# Designing a minibinder for a Nonomuraea Fur family ferric uptake transcriptional regulator

Target sequence: MTPSSTATALLKNVGLSPTRQRRVVVERLIGLERPVSAQALHEELQANGARLGLTTVYRTLNALAENGLAHVFEDHGETTYRLCGPNHHHHLVCQSCGTVIEGPPVPELGRWLRRLGTEHGFQAERHHFEVYGTCGTCRLAGEPGTIAPPTQ

Starting binder: SPPYYKNYSKELRKKAYKELIKDFEKKAKKLGSKELLEKVEESAKKVEEGEFYGAEKVFDILDERLGLN

Predicted complex (target, then binder):
Amino acid sequence: MTPSSTATALLKNVGLSPTRQRRVVVERLIGLERPVSAQALHEELQANGARLGLTTVYRTLNALAENGLAHVFEDHGETTYRLCGPNHHHHLVCQSCGTVIEGPPVPELGRWLRRLGTEHGFQAERHHFEVYGTCGTCRLAGEPGTIAPPTQ
Amino acid sequence: SPPYYKNYSKELRKKAYKELIKDFEKKAKKLGSKELLEKVEESAKKVEEGEFYGAEKVFDILDERLGLN
Repeated sequence: MTPSSTATALLKNVGLSPTRQRRVVVERLIGLERPVSAQALHEELQANGARLGLTTVYRTLNALAENGLAHVFEDHGETTYRLCGPNHHHHLVCQSCGTVIEGPPVPELGRWLRRLGTEHGFQAERHHFEVYGTCGTCRLAGEPGTIAPPTQ
Repeated sequence: SPPYYKNYSKELRKKAYKELIKDFEKKAKKLGSKELLEKVEESAKKVEEGEFYGAEKVFDILDERLGLN
């Protein structure tokens, strides 16, 4: 699925018309792995030539969060957002093509993390992790020993 | 996390709109515009009252006047 078709589906799920401006917001979120504030996202989109209002960004993010399609975090008192997919626990993420492989929960790790938190007086409520690498398809296309490191 | 469930949706939206209002206020102050600051105050009152549709109309005006569209 393309980021544009995924963004359209997400917007329809929260009852928003998939306007170009709203799709641009969601498409950028699809490409982000870390939570982002509405202000930072708006600034990035404007720097890349998108013309959209700050209110459009807030409305889109809030609709996603209110419908459980984005997780909301607090970072130094600021609200930040990250898209969540269904049954999201652990991911293998291809850094070349962006393919995401979802892994099942690991109960033993969760138990260990909760115990660790308790030992330090920390209330551990949830966890997830992502493994970044290269999927099999991209490894085959990029033949070992022939791919130069990016100069960038 | 439980704080992100739907039964917090009005509080989540109110918090997010208060952050938007602070950003508009900062921009209006930088311009030195009393008119824009009055609009910011109008939107803040609507958000506090839970009048989110009305607040969003004021936000659209602020976006336009601050050149954010």

All structures and binding effects here are computed rather than measured, and could be mistaken.

## Lys6Glu, Asp23Glu, Leu68Phe

Problem: Is this mutant predicted to strengthen or weaken binding?

Solution: Predicted to strengthen it, so it becomes the parent sequence. In the binder's tail, Phe68 keeps leucine's contact with target His42, adds Leu54, and hydrogen-bonds through its backbone to His42 and Gln46. On the first helix, the longer Glu23 reaches target Gln39 as well as Leu54, while position 6 makes no lasting contact. Broader coverage may explain the gain, though no replacement is isolated.

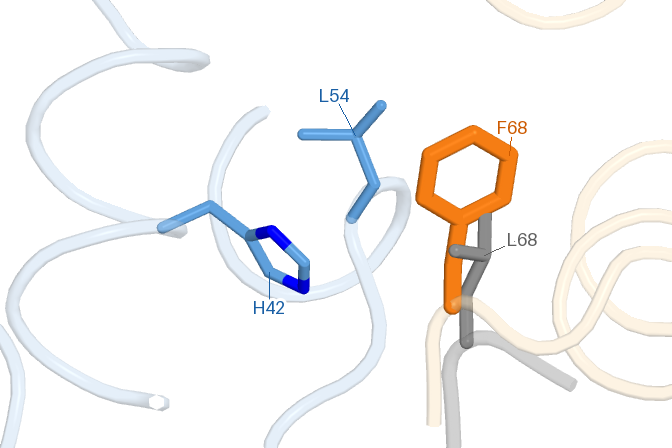
Leu68Phe beside target His42 and Leu54, with the old side chain gray, the new one orange and target residues blue. These views use one predicted model apiece and draw its polar contacts as dashes; the text counts only contacts that most of the models share.

## Pro3Leu, Ser9Leu

Problem: Do these replacements improve or worsen predicted binding?

Solution: They improve the prediction, and both carry forward. Binder position 9 trades a hydrogen bond to target Glu66 for packing against it, plausibly along the glutamate's nonpolar stem. Position 3, in the opening loop, has no steady contact either way.

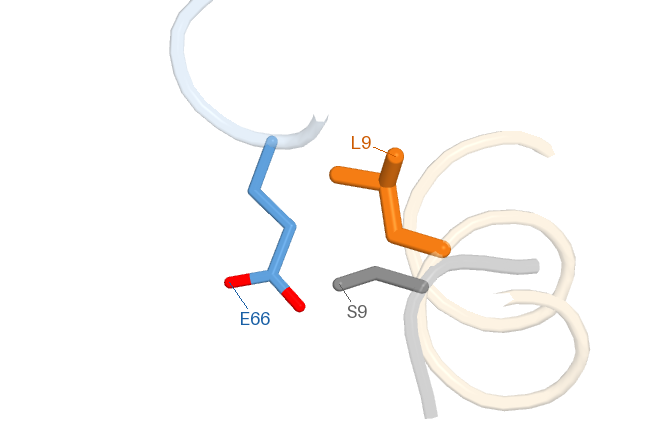
Ser9Leu beside target Glu66.

## Glu19Phe, Glu23Trp, Glu56Arg

Problem: Claim: this mutant is predicted to bind better than the parent sequence. Agree or disagree?

Solution: Disagree; predicted binding is far worse, with no reliable placement on the target. In the parent, Glu19 hydrogen-bonds to target Thr79 and Glu23 to Gln39, bonds the aromatic replacements are unlikely to reproduce. Arg56, on the third helix, would also bring positive charge toward target Arg59.

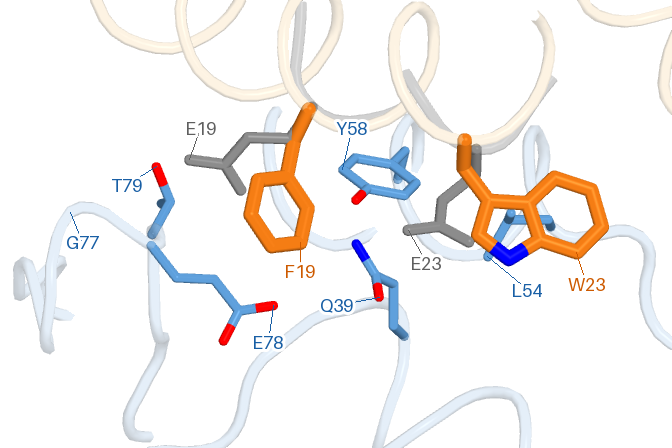
Glu19Phe and Glu23Trp laid onto the parent's pose, near target Gln39, Leu54, Tyr58 and Thr79.

## Tyr17Gln, Leu20Tyr, Asp60Pro

Problem: Is this mutant expected to bind better?

Solution: No, it is expected to bind far worse, and its position is uncertain. The parent's Tyr17 rests on target Tyr58, Leu20 fits against Leu54, Thr55 and Tyr58, and Asp60 forms a salt bridge with Arg59. Tyrosine may crowd the leucine's site, while proline removes the charge and could distort the third helix.

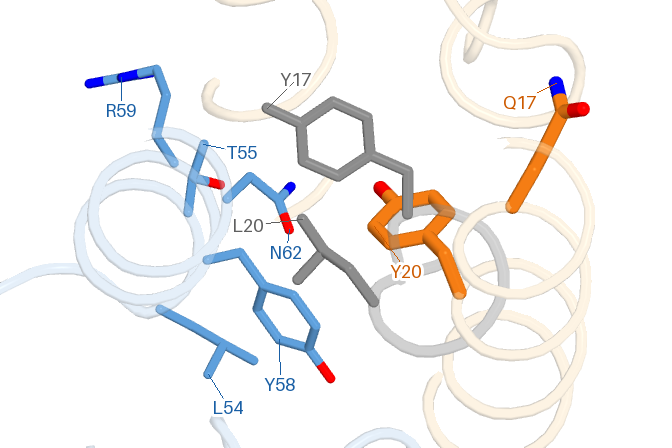
Leu20Tyr and Tyr17Gln laid onto the parent's pose, near target Leu54, Thr55 and Tyr58.

## Tyr5Pro, Tyr53Lys

Problem: Is this pair predicted to strengthen or weaken binding?

Solution: Neither; predicted binding stays about the same, and the parent sequence is kept. Neither position touches the target steadily, before or after. Binder Leu3 gains contact with target His71, and Tyr4 a hydrogen bond to the Val72 backbone, without evident benefit.

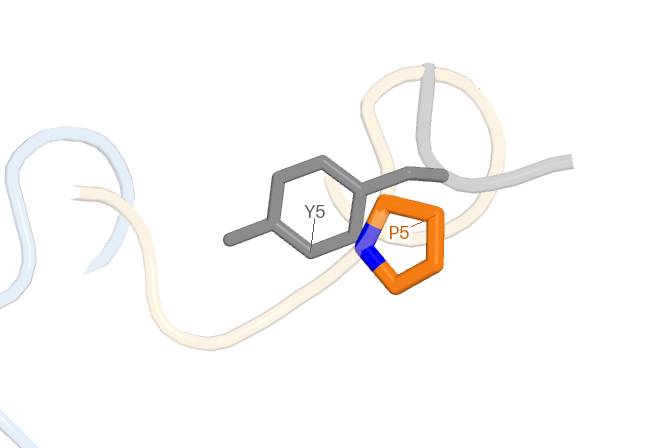
Tyr5Pro, with no target residue close enough to draw.

## Glu19Tyr, Glu56Tyr

Problem: Do these tyrosines improve or worsen predicted binding?

Solution: They worsen it greatly, leaving no trustworthy pose. The parent's Glu19 bonds to both the side chain and backbone of target Thr79, and Glu56 lies against Arg59. Tyrosine can hydrogen-bond, but its bulky ring probably cannot match the carboxylate's geometry.

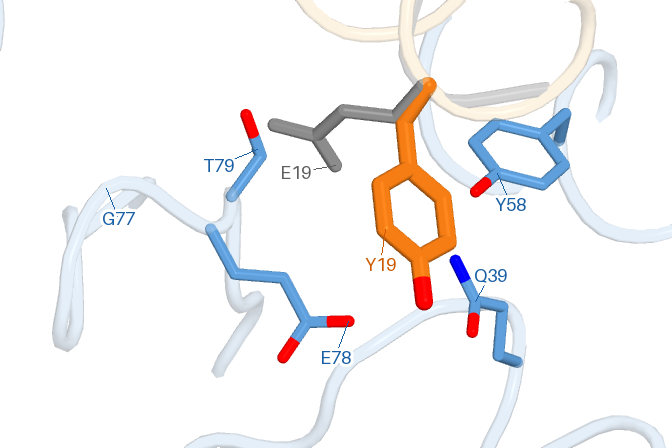
Glu19Tyr laid onto the parent's pose, near target Tyr58, Glu78 and Thr79.

## Val58Ile, Phe59Met

Problem: Claim: this mutant beats the parent sequence in predicted binding. Agree or disagree?

Solution: Agree, it is predicted to bind better and becomes the parent. On the third helix, Met59 keeps phenylalanine's packing and backbone hydrogen bond with target Thr55, while position 58 stays off the interface. Binder Arg13 gains contact with target Asn62. The helices may settle together better, but the contacts explain little.

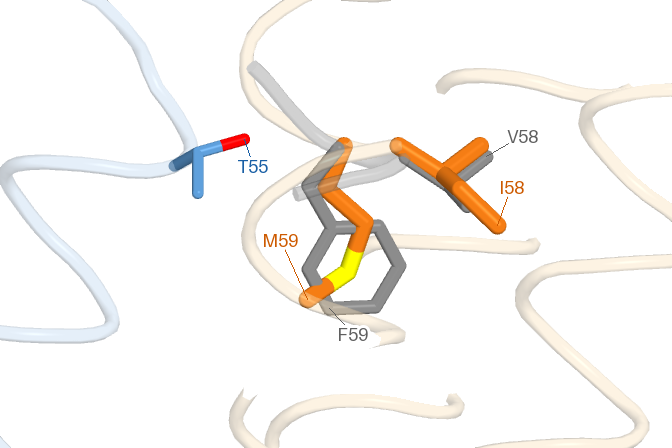
Phe59Met and Val58Ile, with target Thr55.

## Glu19Asn, Phe24Gln, Glu56Ile

Problem: Is this mutant expected to bind better?

Solution: No, the prediction is much worse. The shorter Asn19 keeps only target Tyr58, losing the Thr79 hydrogen bonds. Ile56 still touches target Arg59 but cannot form a salt bridge. Gln24 gains a hydrogen bond to target Thr55, which the phenylalanine only grazed, yet this apparently cannot offset the losses.

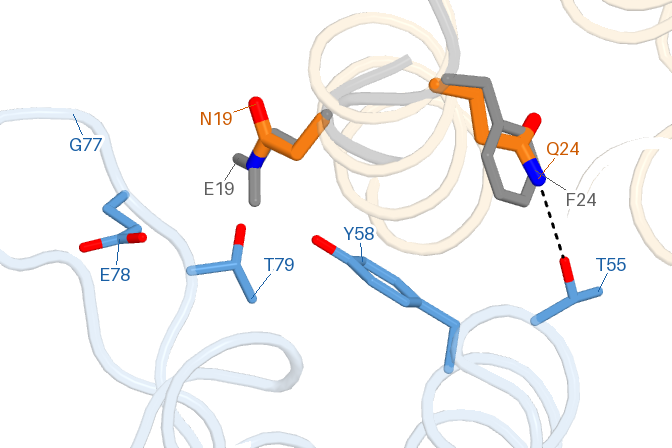
Glu19Asn and Phe24Gln near target Thr55, Tyr58 and Thr79.

## Tyr5Pro, Tyr8Met, Ser43Ala

Problem: Is this mutant predicted to strengthen or weaken binding?

Solution: Predicted to strengthen it, and all three replacements carry forward. None of the new residues contacts the target steadily. Binder Leu3 gains target His71, while Tyr8's faint contact and Leu12's packing with target Pro150 disappear. The His71 contact also arose in the neutral Tyr5Pro mutant, so the cause is unclear; Ala43 might help stabilize the second helix.

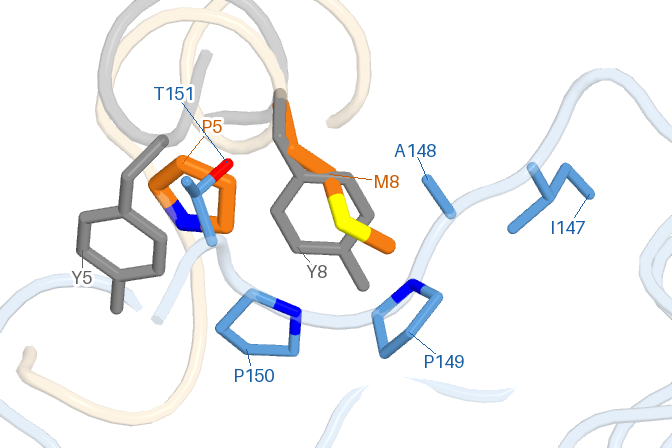
Tyr5Pro and Tyr8Met near target Ile147 to Thr151, with the old binder laid onto the new pose.

## Leu3Asp, Ala16Leu

Problem: Do these replacements improve or worsen predicted binding?

Solution: They worsen it sharply. Asp3 loses target His71. On the first helix, Ala16 sits against target Tyr58, whereas leucine meets Asn62 and Tyr81. The binder shifts, and its Tyr17 also leaves target Tyr58, suggesting that position 16 has little spare room.

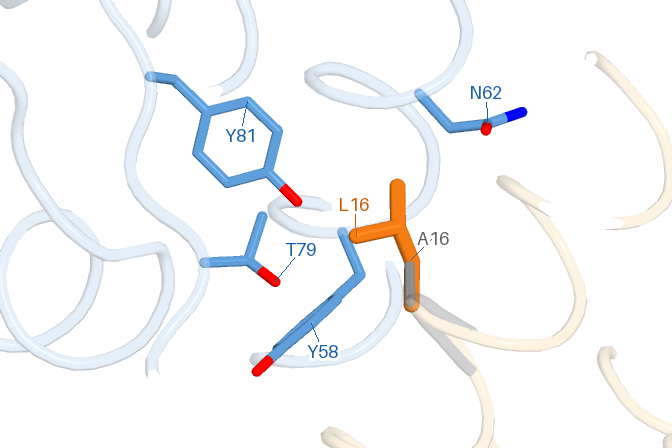
Ala16Leu near target Tyr58, Asn62 and Tyr81, with the old binder laid onto the new pose.

## Arg13Leu, Lys15Val, Asn69Ser

Problem: Claim: this mutant is the better predicted binder. Agree or disagree?

Solution: Disagree; it is predicted to bind far worse. Leu13 keeps target Asn62 but loses the salt bridge to Glu66. Val15 cannot make lysine's hydrogen bonds to target Thr79 and the Gly77 backbone. Terminal position 69 only brushes the target either way, so the lost polar links are the likelier cause.

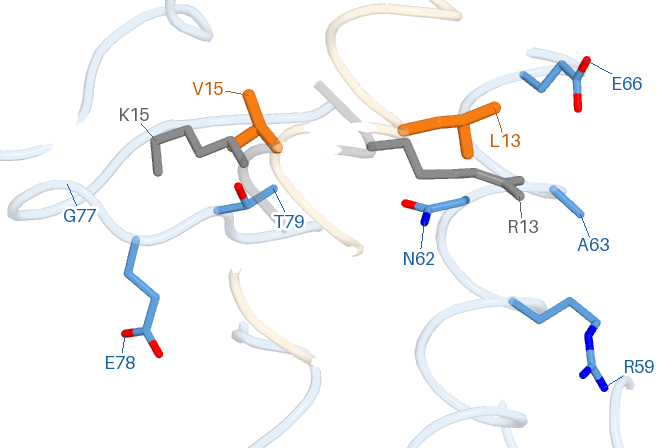
Arg13Leu and Lys15Val near target Asn62, Glu66, Gly77 and Thr79.

## Leu3Pro, Glu56Asp

Problem: Is this pair expected to raise binding?

Solution: No, predicted binding falls steeply. Pro3 touches target Gly68 instead of His71, and binder Arg13 loses target Asn62. Asp56 forms a salt bridge with target Arg59, so an added charge pair does not guarantee a better design. Which replacement does the harm is unresolved.

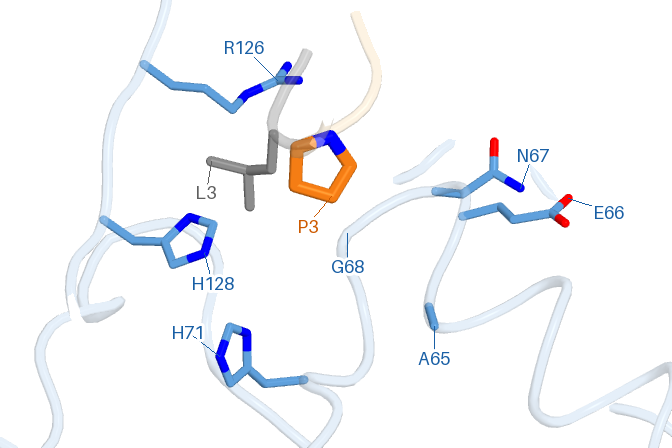
Leu3Pro near target Gly68 and His71.

## Leu3Asn, Tyr4Trp, Lys15Thr

Problem: Is this mutant predicted to strengthen or weaken binding?

Solution: Predicted to weaken it. Asn3 loses target His71, and Thr15 seems too short for lysine's bonds to Gly77 and Thr79. Trp4 reaches target Val93, where tyrosine only skimmed other residues, but the binder moves and its Arg13 loses target Asn62.

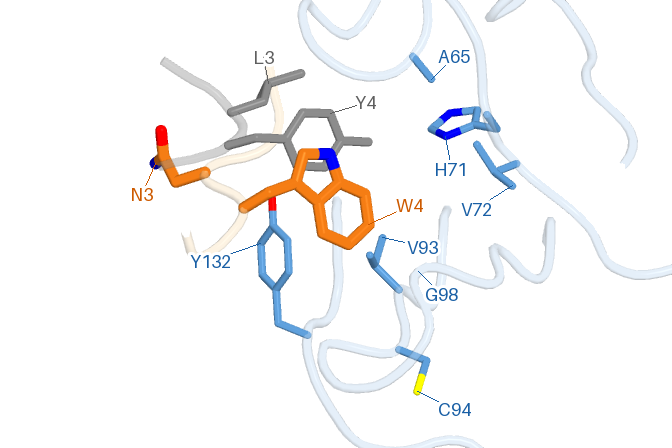
Tyr4Trp and Leu3Asn near target His71, Val72 and Val93.

## Pro5Tyr, Ala16Phe, Asp63Ile

Problem: Do these replacements improve or worsen predicted binding?

Solution: They worsen it severely, and no dependable pose emerges. On the parent's third helix, Asp63 hydrogen-bonds to the backbone of target Leu54 and Thr55 and to the Thr55 side chain, which isoleucine's side chain cannot do. Phe16 may also crowd target Tyr58. Pro5 has no steady contact to lose.

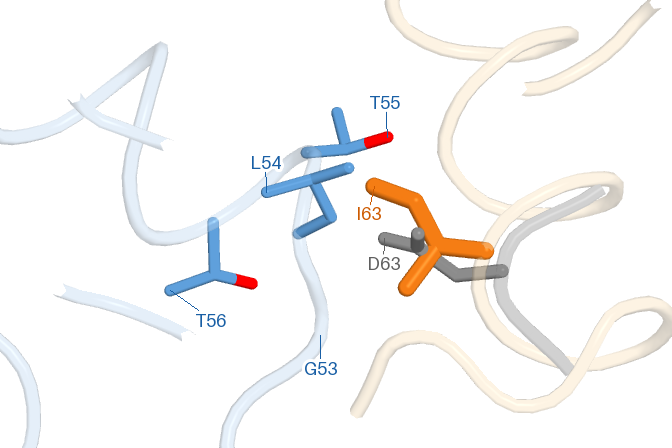
Asp63Ile laid onto the parent's pose, beside target Gly53 to Thr56.

## Met8Phe, Asp63Val

Problem: Claim: this mutant is predicted to outperform the parent sequence. Agree or disagree?

Solution: Disagree; predicted binding is far worse, without a reliable placement. Binder Met8 has no lasting target contact, which points toward position 63. Valine is near aspartate in size but cannot accept hydrogen bonds from target Leu54 and Thr55.

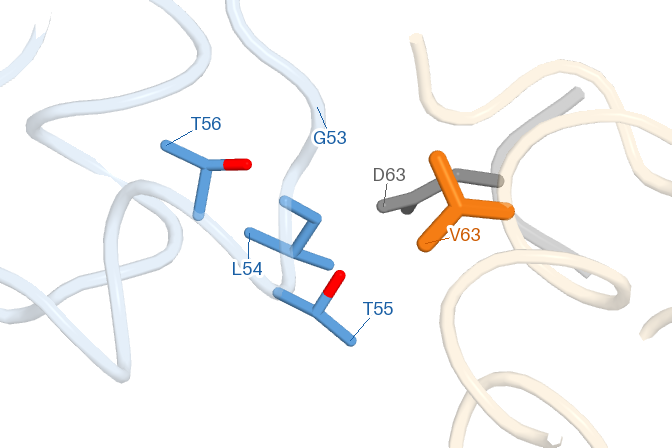
Asp63Val beside target Gly53 to Thr56.

## Leu20Gln, Glu56Asp

Problem: Is this mutant expected to bind better?

Solution: No, it is expected to bind much worse, with an uncertain pose. Gln20 would put a polar amide where leucine packs against target Leu54, Thr55 and Tyr58. However, Glu56Asp, facing target Arg59, also appears in an earlier poor mutant and may share the blame.

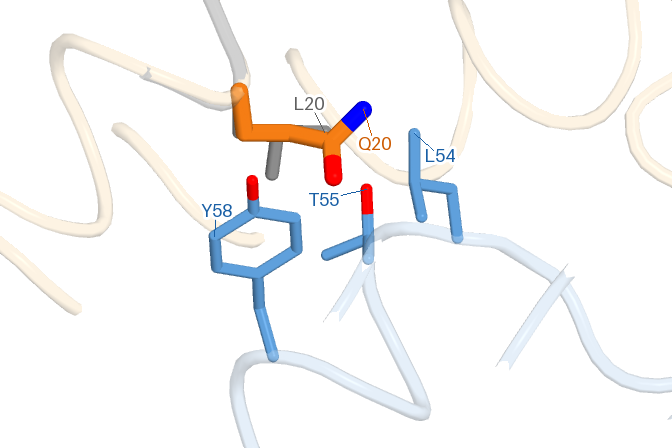
Leu20Gln laid onto the parent's pose, near target Leu54, Thr55 and Tyr58.

## Glu23Ile, Met59Ile

Problem: Are these isoleucines predicted to strengthen or weaken binding?

Solution: Predicted to weaken it greatly. Ile23 adds target Leu54 and Tyr58 to the Gln39 contact, while Ile59 still touches Thr55 but loses the backbone hydrogen bond. The binder's tail gains contacts, yet its Arg13, Tyr17 and Asp63 each lose one. The branched side chains may disturb how the helices sit.

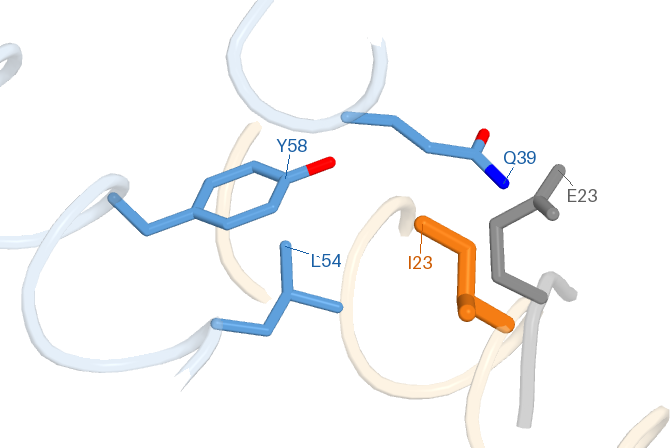
Glu23Ile near target Gln39, Leu54 and Tyr58.

## Leu20Ile, Met59Phe, Asp63Glu

Problem: Do these replacements improve or worsen predicted binding?

Solution: They worsen it drastically, leaving no convincing pose. All three positions meet target Thr55 in the parent. Phe59 is tolerated in earlier parents, so suspicion falls on Ile20's altered branching and Glu63's extra length, which could misplace the carboxylate.

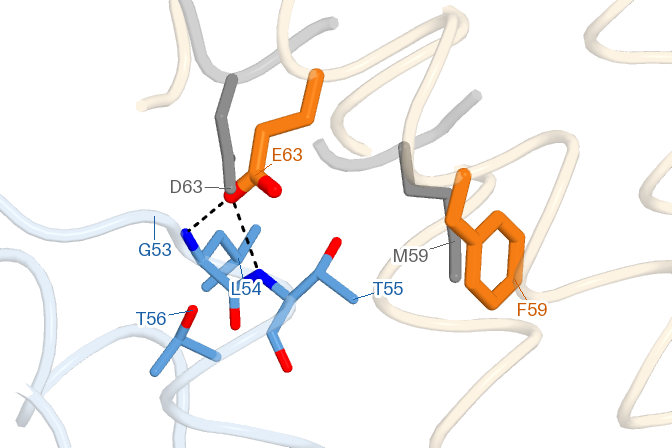
Asp63Glu and Met59Phe near target Gly53 to Thr56.

## Arg13Phe, Asp60Gln

Problem: Claim: this mutant is predicted to bind better than the parent sequence. Agree or disagree?

Solution: Disagree; it is predicted to bind worse. Phe13 lies against target Asn62 and Glu66 but gives up the salt bridge. Gln60 touches target Thr55 instead of pairing with Arg59. Packing apparently does not make up for the lost charge pairs.

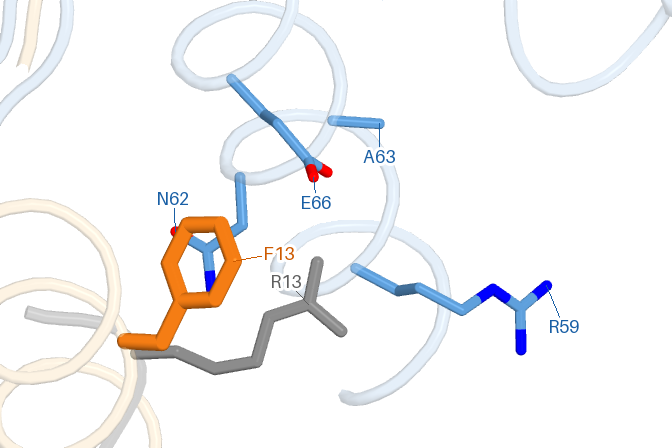
Arg13Phe near target Asn62 and Glu66.

## The final design

The best design carries Pro3Leu, Tyr5Pro, Lys6Glu, Tyr8Met, Ser9Leu, Asp23Glu, Ser43Ala, Val58Ile, Phe59Met and Leu68Phe. It is predicted to bind far better than the starting binder, with a confidently modelled interface.

Final sequence: SPLYPENMLKELRKKAYKELIKEFEKKAKKLGSKELLEKVEEAAKKVEEGEFYGAEKIMDILDERLGFN

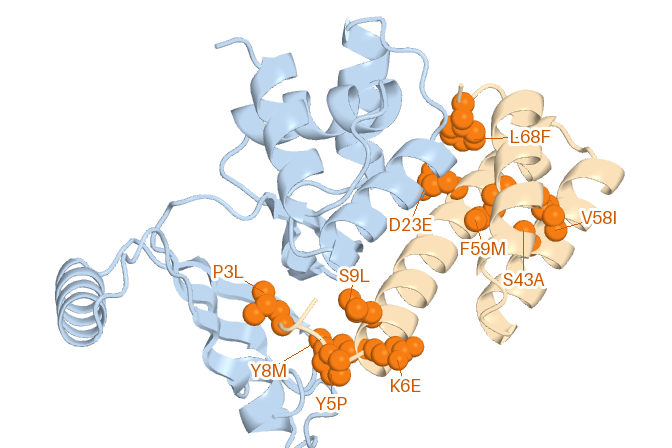
The final complex, with the target pale blue, the binder pale orange and side chains that differ from the start as orange spheres.

## What the target wants

Every mutant combines replacements, so these preferences are inferences. Around target Leu54, Thr55 and Tyr58, the predictions favor a close fit from the binder: small Ala16, aromatic Tyr17, nonpolar Leu20 and flexible Met59, with the short carboxylate of Asp63 accepting hydrogen bonds.

They also favor polar partners nearby: binder Lys15 and Glu19 for target Thr79, Arg13 for Glu66, Glu23 for Gln39, and acidic Glu56 and Asp60 for Arg59. At the edges, the favored designs place binder Leu3 on target His71, Leu9 on Glu66, and Phe68 on His42 and Leu54.

The predictions argue against enlarging Ala16, reshaping Leu20, replacing Glu19 or Asp63, shortening Lys15, or trading salt bridges for extra packing.